# Redesigning a nanobody against CutA

The target is the periplasmic divalent cation tolerance protein CutA from an unclassified Prochlorococcus.

Target sequence: MDKTLLIVLTTVSNFQYAKKLTKIILEKKLASCVNLNDTYSLYWWKGKIEEGSEVKLTIKTRQCFLNELYETIKKYHSYDIPEFIYFEASSSKEYNEWISDVI

Starting nanobody: QVQLQESGGGLVQSGGSLRLSCAASRNSSKISTMGWYRQAPGNQRELVASIGSLGDTNYVDSVKGRFTISRDIAENTVYLQMNSLNPEDTAVYYCKGILQFRPNLETYWGKGTQVTVSS

Predicted structure:
Amino acid sequence: MDKTLLIVLTTVSNFQYAKKLTKIILEKKLASCVNLNDTYSLYWWKGKIEEGSEVKLTIKTRQCFLNELYETIKKYHSYDIPEFIYFEASSSKEYNEWISDVI
Amino acid sequence: QVQLQESGGGLVQSGGSLRLSCAASRNSSKISTMGWYRQAPGNQRELVASIGSLGDTNYVDSVKGRFTISRDIAENTVYLQMNSLNPEDTAVYYCKGILQFRPNLETYWGKGTQVTVSS
Repeated sequence: MDKTLLIVLTTVSNFQYAKKLTKIILEKKLASCVNLNDTYSLYWWKGKIEEGSEVKLTIKTRQCFLNELYETIKKYHSYDIPEFIYFEASSSKEYNEWISDVI
Repeated sequence: QVQLQESGGGLVQSGGSLRLSCAASRNSSKISTMGWYRQAPGNQRELVASIGSLGDTNYVDSVKGRFTISRDIAENTVYLQMNSLNPEDTAVYYCKGILQFRPNLETYWGKGTQVTVSS
């Protein structure tokens, strides 16, 4: 459905970067809301487990914006391989309507 | 893994212009920050200009208004338009790229291209 809520996850290196990327996404009307959460990640790199602080972005959007959102993230994200994970979600009727009002 | 290839250097008269280009190897992932440094004989390598993934630019004071950095993110290429050149701009110009895998950073340098400004 055109009005299906889509959740997109990506992670950036710090909070200042997260805010800047979020403003670009919102100004392009590619999401209604983005949550920013501090996180601590462990991950494989060059055969070893590395760790570090990151910021997780939870992006609320629509299927019709997914391609443009991906291109925007590829363009402005600093990581060589940006995380881009997405899934469909349900919401209350009023919240879904608000999303449609703003994007 | 990333290899940087500069081009566009050469000899130019004072007041002239040159455009430098630097391309990353085709098998490279996205490069977070790209930039230009220069080194004249007897001096330390110094930043000239840089441009980040957000399009944010930084310039050393001596080139502001004369040089413009830009990038083509899809092609992993950075450009330096150099106008109103003077003999003090004579140096080897090096391309720098920073690859970012999550918090981890890897720095890459090109081999350099000579820019010579005659009076």

Every structure and outcome here comes from a predictive model, and none is a binding measurement. Residues are numbered sequentially along each chain, without an antibody numbering scheme.

The nanobody starts with CDR1 against CutA's Lys74 to Asp80 stretch and CDR2 reaching a helical surface around CutA's Tyr17 and Tyr76. CDR3 spans the target's Ser78 to Asp80 loop and the strands bearing its Tyr43, Trp45 and Glu54.

Each mutant is built on and compared with the running best, initially this design. Changed residues are always the nanobody's.

## Ser53 to Ile, Leu54 to Gln

Q: In CDR2, Ser53 touches CutA's Ser78, and Leu54 rests against its Tyr17, Lys20 and Tyr76. What do Ile53 and Gln54 do?

A: Predicted affinity falls, and no reliable pose emerges. Polar glutamine may suit the aromatic patch less well than leucine, though either change could be responsible.

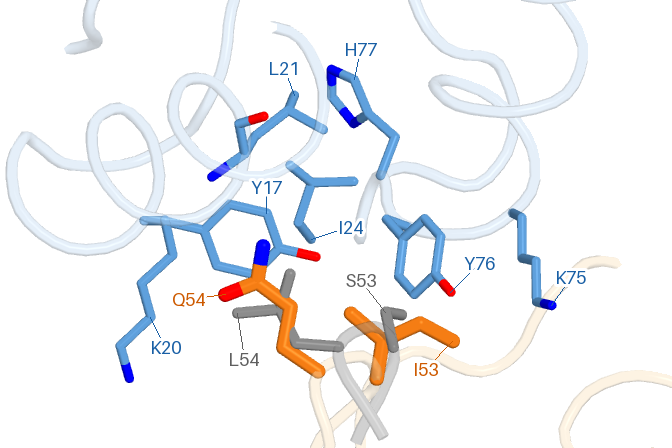
Ser53 to Ile and Leu54 to Gln near CutA's Tyr17, Lys20 and Tyr76, with old side chains gray, new ones orange and target residues blue. The close-ups each come from a single predicted structure, whose polar contacts are dashed; some don't hold up in repeat predictions, and the text doesn't count them.

## Ser29 to His, Arg102 to Lys

Q: Ser29 in CDR1 touches CutA's Asp80. Arg102 in CDR3 lies against the target's Tyr43 and Tyr79 and forms a salt bridge with its Glu54. How do His29 and Lys102 compare?

A: Predicted affinity rises, making this the running best. His29 adds a hydrogen bond to Asp80, plausibly the gain, while Lys102 preserves arginine's contacts. The nanobody's framework Ile73 leaves CutA's Lys75.

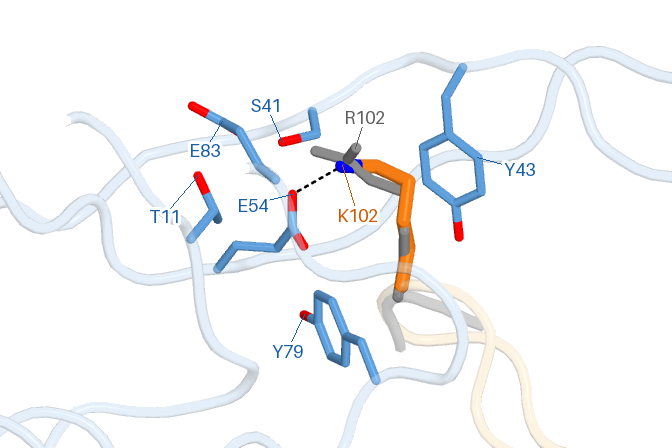
Arg102 to Lys beside CutA's Tyr43, Glu54 and Tyr79.

## Ser28 to Leu, Lys30 to Ser, Leu99 to Ile

Q: Ser28 has no lasting contact, and Leu99 only grazes CutA's Asp80. Lys30 hydrogen-bonds to the target backbone at Lys74, Lys75 and His77. What follows from Leu28, Ser30 and Ile99?

A: Predicted affinity falls sharply, with no dependable placement. Lysine's amine probably caps the end of a target helix, which serine is too short to reach.

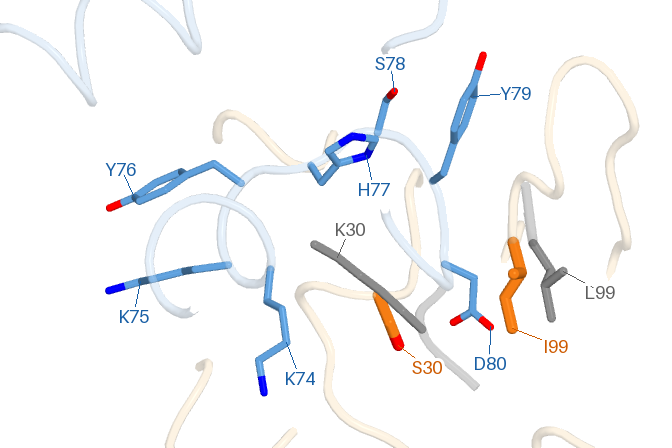
Lys30 to Ser and Leu99 to Ile along CutA's Lys74 to Asp80 stretch.

## Leu54 to Ile, Lys102 to Phe

Q: Leu54 covers CutA's Tyr17 and Tyr76, and Lys102 pairs with its Glu54. What happens with Ile54 and Phe102?

A: The fall in predicted affinity is large, and the pose becomes uncertain. Phenylalanine cannot form the salt bridge, and isoleucine's branching may also fit poorly.

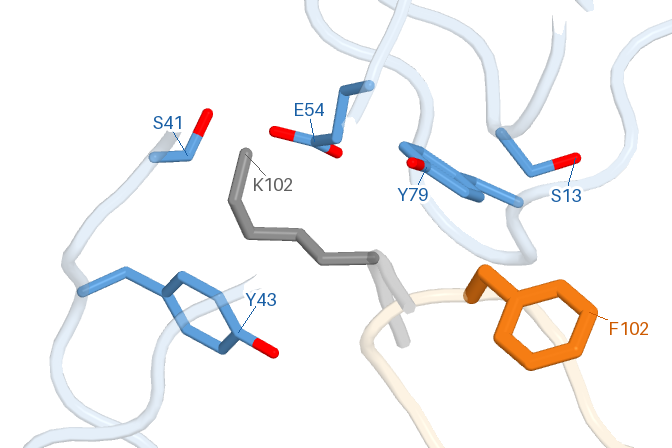
Lys102 to Phe near CutA's Tyr43, Glu54 and Tyr79.

## Lys30 to Asn, Asn104 to Ser

Q: Lys30 holds CutA's helix end, while Asn104 in CDR3 hydrogen-bonds to the target's Tyr43 and touches its Trp45. How do Asn30 and Ser104 fare?

A: Predicted affinity falls steeply, and the model cannot settle on a complex. Asparagine lacks lysine's reach and charge, making position 30 a likely cause.

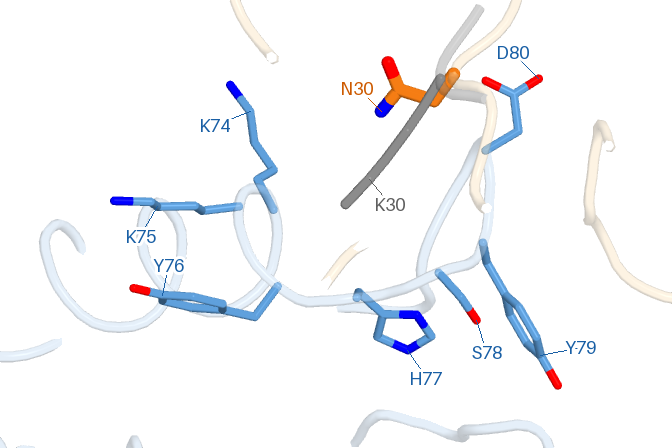
Lys30 to Asn, laid onto the earlier design's pose, by CutA's Lys74, Lys75 and His77.

## Ser53 to Tyr, Glu106 to Phe

Q: Ser53 meets CutA's Ser78. Glu106 in CDR3 touches the target's Trp45 and forms a salt bridge with its Lys46. What if they become Tyr53 and Phe106?

A: This pair makes predicted affinity fall and yields no trustworthy pose. Phe106 gives up the charge pair, and Tyr53 may be too bulky.

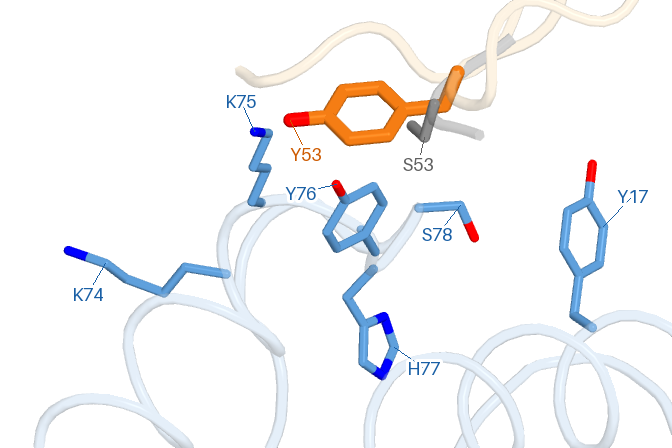
Ser53 to Tyr near CutA's Tyr76 and Ser78.

## Leu54 to Trp, Leu99 to Ala, Asn104 to Tyr

Q: Leu54 sits on CutA's helical patch, Leu99 brushes its Asp80, and Asn104 bonds to its Tyr43. What comes of Trp54, Ala99 and Tyr104?

A: Predicted affinity falls a long way, leaving the arrangement unresolved. The large rings may crowd surfaces that fitted smaller residues.

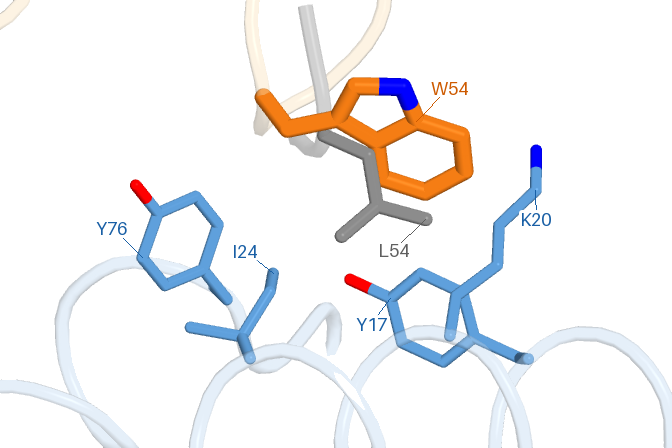
Leu54 to Trp by CutA's Tyr17, Lys20 and Tyr76.

## Ser53 to Val, Leu99 to Arg

Q: Ser53 contacts CutA's Ser78, and Leu99 hardly reaches its Asp80. What do Val53 and Arg99 bring?

A: A rise in predicted affinity makes this the running best. Val53 meets the target's Tyr76, while Arg99 forms a salt bridge with Asp80 and leans on CutA's Trp45. Both a compact hydrophobic contact and a complementary charge could contribute.

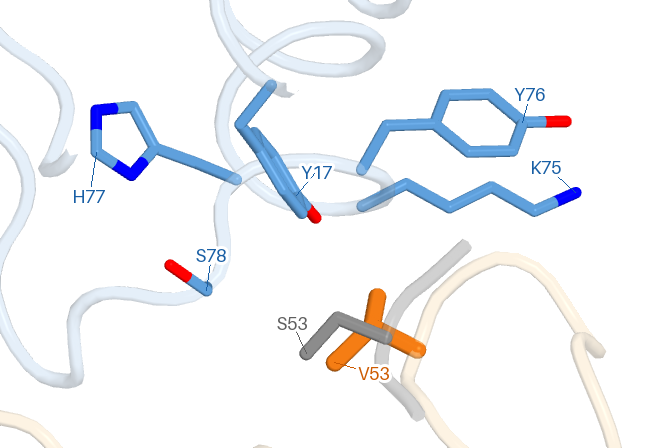
Ser53 to Val beside CutA's Tyr76 and Ser78.

## Lys30 to Glu, Phe101 to Leu

Q: Lys30 bonds to CutA's backbone and touches its Asp80, while Phe101 in CDR3 rests on its Trp45. What is the effect of Glu30 and Leu101?

A: Predicted affinity falls heavily, without a credible pose. Glutamate cannot donate hydrogen bonds to backbone carbonyls and may repel Asp80, although Leu101's share is unknown.

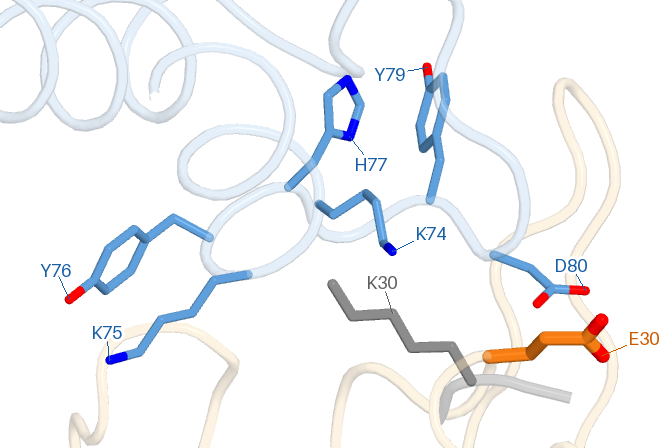
Lys30 to Glu, laid onto the earlier design's pose, near CutA's Lys74, His77 and Asp80.

## His29 to Ser, Asn104 to Val

Q: His29 lies against CutA's Asp80 and hydrogen-bonds to it, and Asn104 bonds to the target's Tyr43. How do Ser29 and Val104 perform?

A: Predicted affinity falls. Ser29 keeps the bond but loses the close fit. Val104 touches CutA's Tyr43, Trp45 and Glu50 without hydrogen bonding, suggesting that this site prefers a polar group.

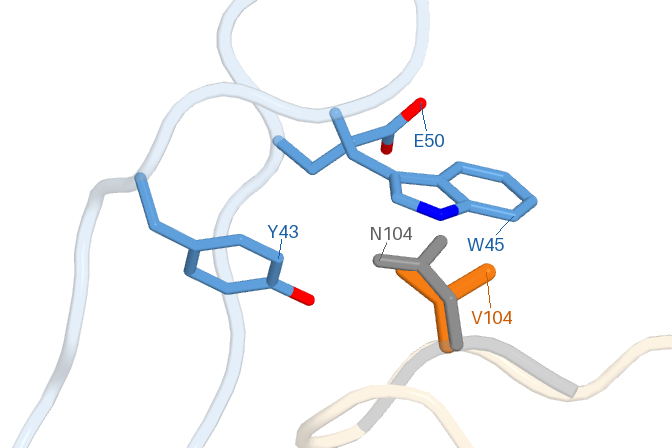
Asn104 to Val among CutA's Tyr43, Trp45 and Glu50.

## Ser32 to Arg, Pro103 to Ser

Q: Ser32 in CDR1 touches CutA's Ser78, and Pro103 in CDR3 lies over its Tyr43, Gly52 and Glu54. What about Arg32 and Ser103?

A: Here predicted affinity falls. Arg32 finds no new partner. Ser103 gains a backbone hydrogen bond to Tyr43 but loses proline's packing, and the nanobody's Arg99 and Glu106 slip off CutA's Trp45. The lost contacts may outweigh the bond.

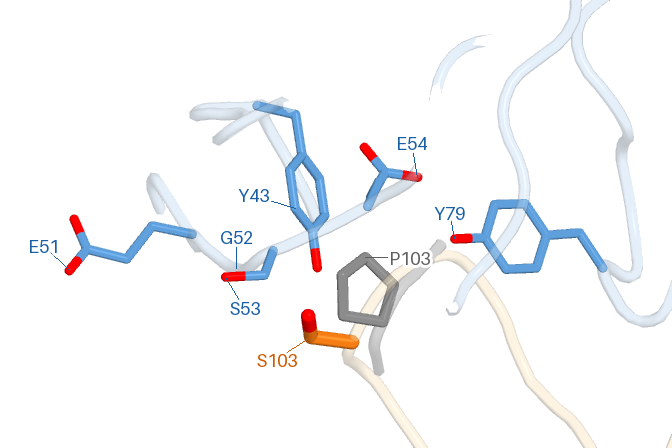
Pro103 to Ser near CutA's Tyr43, Gly52 and Glu54.

## Gln100 to Glu, Phe101 to Tyr

Q: Gln100 hydrogen-bonds to CutA's Ser78, touches its Tyr79 and pairs backbone to backbone with its Asp80. Phe101 contacts the target's Trp45. Do Glu100 and Tyr101 make a difference?

A: Predicted affinity holds about level, and the running best stands. Both residues keep their predecessors' contacts, probably because their shapes are similar.

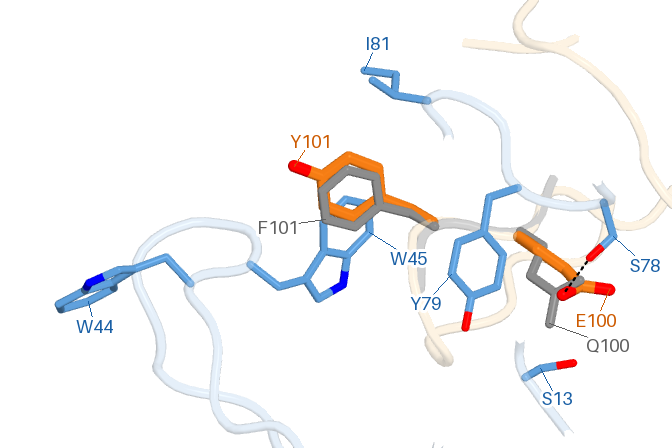
Gln100 to Glu and Phe101 to Tyr near CutA's Trp45, Ser78 and Tyr79.

## Gln100 to Trp, Phe101 to Asp

Q: With Gln100 still against CutA's loop and Phe101 on its Trp45, what would Trp100 and Asp101 do?

A: A large fall in predicted affinity results, with no convincing pose. Tryptophan may disturb the backbone pairing, and aspartate is a poor partner for an aromatic face.

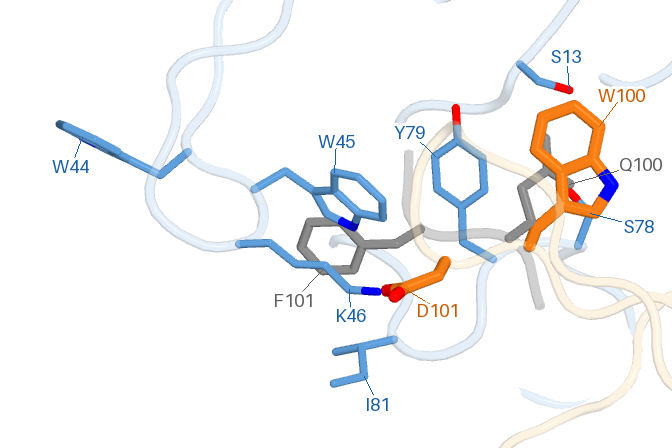
Gln100 to Trp and Phe101 to Asp near CutA's Trp45, Ser78 and Tyr79.

## Ser32 to Val, Arg99 to Lys

Q: Ser32 touches CutA's Ser78, while Arg99 contacts its Trp45 and pairs with its Asp80. How do Val32 and Lys99 compare?

A: Predicted affinity falls. Val32 still meets Ser78, and Lys99 touches Asp80 but loses both the salt bridge and Trp45. Arginine's broad, flat tip may matter as much as its charge.

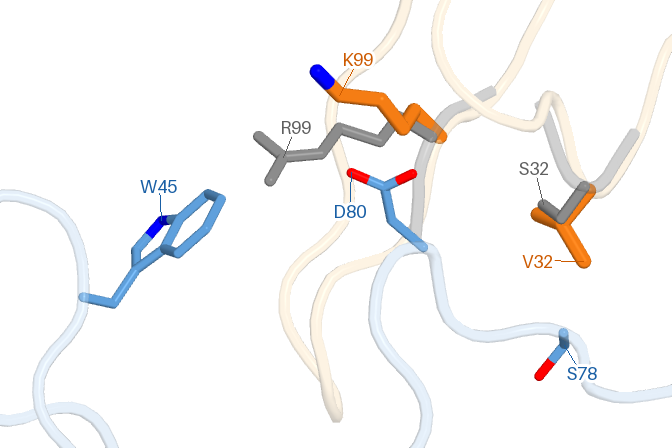
Arg99 to Lys and Ser32 to Val by CutA's Trp45, Ser78 and Asp80.

## Pro103 to Thr, Asn104 to Ser

Q: Pro103 covers CutA's Tyr43, Gly52 and Glu54, and Asn104 bonds to that Tyr43. What happens with Thr103 and Ser104?

A: Predicted affinity rises, and the mutant becomes the running best. Both residues hydrogen-bond to Tyr43 through backbone and side chain, and Thr103 also bonds to the backbone of CutA's Glu51. Unlike Ser103 earlier, threonine stays against Gly52 and Glu54, perhaps thanks to its methyl group. Ser104's presence here also points to Asn30 as the trouble in their earlier pairing.

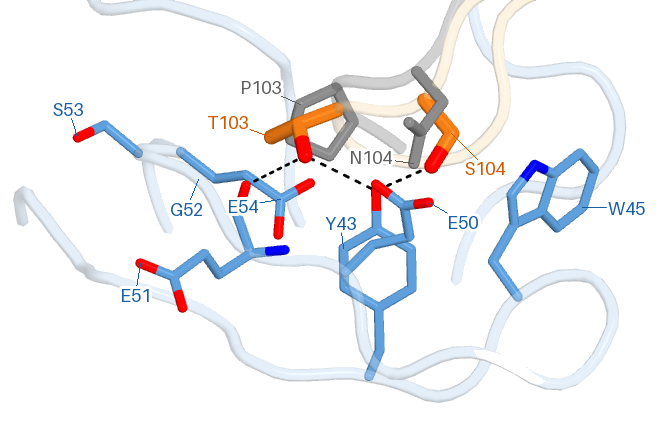
Pro103 to Thr and Asn104 to Ser beside CutA's Tyr43, Glu51 and Gly52.

## Val53 to Trp, Phe101 to Lys, Lys102 to Leu

Q: Val53 touches CutA's Tyr76 and Ser78, Phe101 now meets its Tyr43, Trp45 and Ile81, and Lys102 pairs with its Glu54. What follows from Trp53, Lys101 and Leu102?

A: Predicted affinity falls markedly, and the nanobody has no clear placement. Added bulk, a charge on a hydrophobic patch and a lost salt bridge could each contribute.

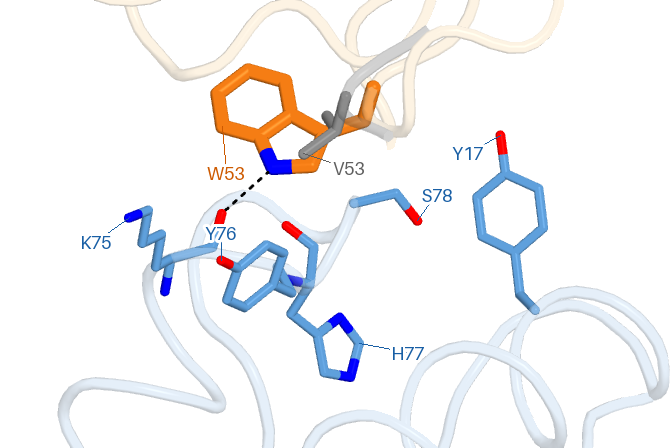
Val53 to Trp near CutA's Tyr76 and Ser78.

## Ile31 to Leu, Ser32 to Ala, Phe101 to Val

Q: Ile31 makes no persistent contact, Ser32 touches CutA's Ser78, and Phe101 spans its Tyr43, Trp45 and Ile81. What do Leu31, Ala32 and Val101 do?

A: Predicted affinity rises, giving a new running best. Leu31 stays off the target, Ala32 keeps Ser78, and Val101 retains only Trp45, so these contacts do not explain the gain. The loops may settle differently: Lys102 gains a backbone hydrogen bond to CutA's Tyr79 and Ser104 bonds to its Glu50, though Gln100 loses its bond to Ser78.

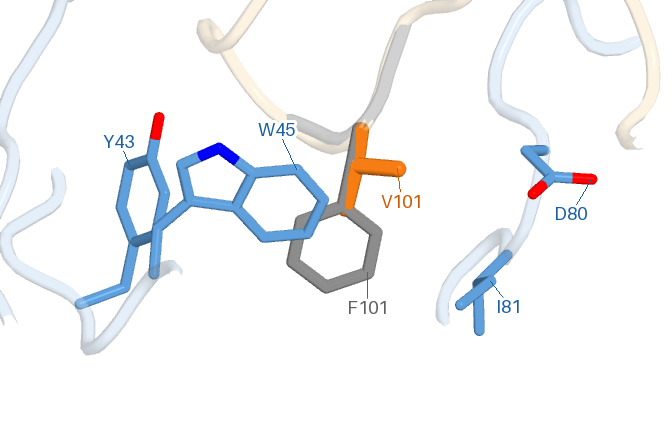
Phe101 to Val near CutA's Tyr43, Trp45 and Ile81.

## The resulting design

This last mutant is the best overall. Its predicted affinity is far above the starting design's, and its modelled interface is moderately confident.

Final nanobody: QVQLQESGGGLVQSGGSLRLSCAASRNSHKLATMGWYRQAPGNQRELVASIGVLGDTNYVDSVKGRFTISRDIAENTVYLQMNSLNPEDTAVYYCKGIRQVKTSLETYWGKGTQVTVSS

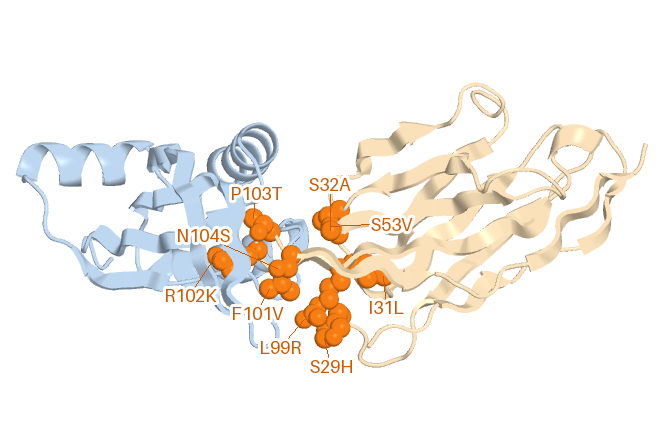
The final complex, with CutA pale blue, the nanobody pale orange and side chains that differ from the start as orange spheres.

## What CutA wants from a binder

No change was tested alone, so these preferences are inferred from combinations.

The predictions favor Lys30 against the backbone at CutA's helix end, with His29 and Arg99 engaging the target's Asp80 and residue 100 pairing with that aspartate's backbone. Salt bridges from Lys102 to CutA's Glu54 and from Glu106 to its Lys46 are worth keeping.

They favor modest hydrophobic residues on the target's aromatics: Val53 and Leu54 at Tyr76, and Val101 at Trp45, where a ring also fits. Small hydroxyl-bearing residues, Thr103 and Ser104, suit CutA's Tyr43, and position 32 does best kept small.

They disfavor replacing Lys30 or Leu54, removing the charge at 102 or 106, adding charge at 101, and placing large aromatics at 53, 54, 100 or 104.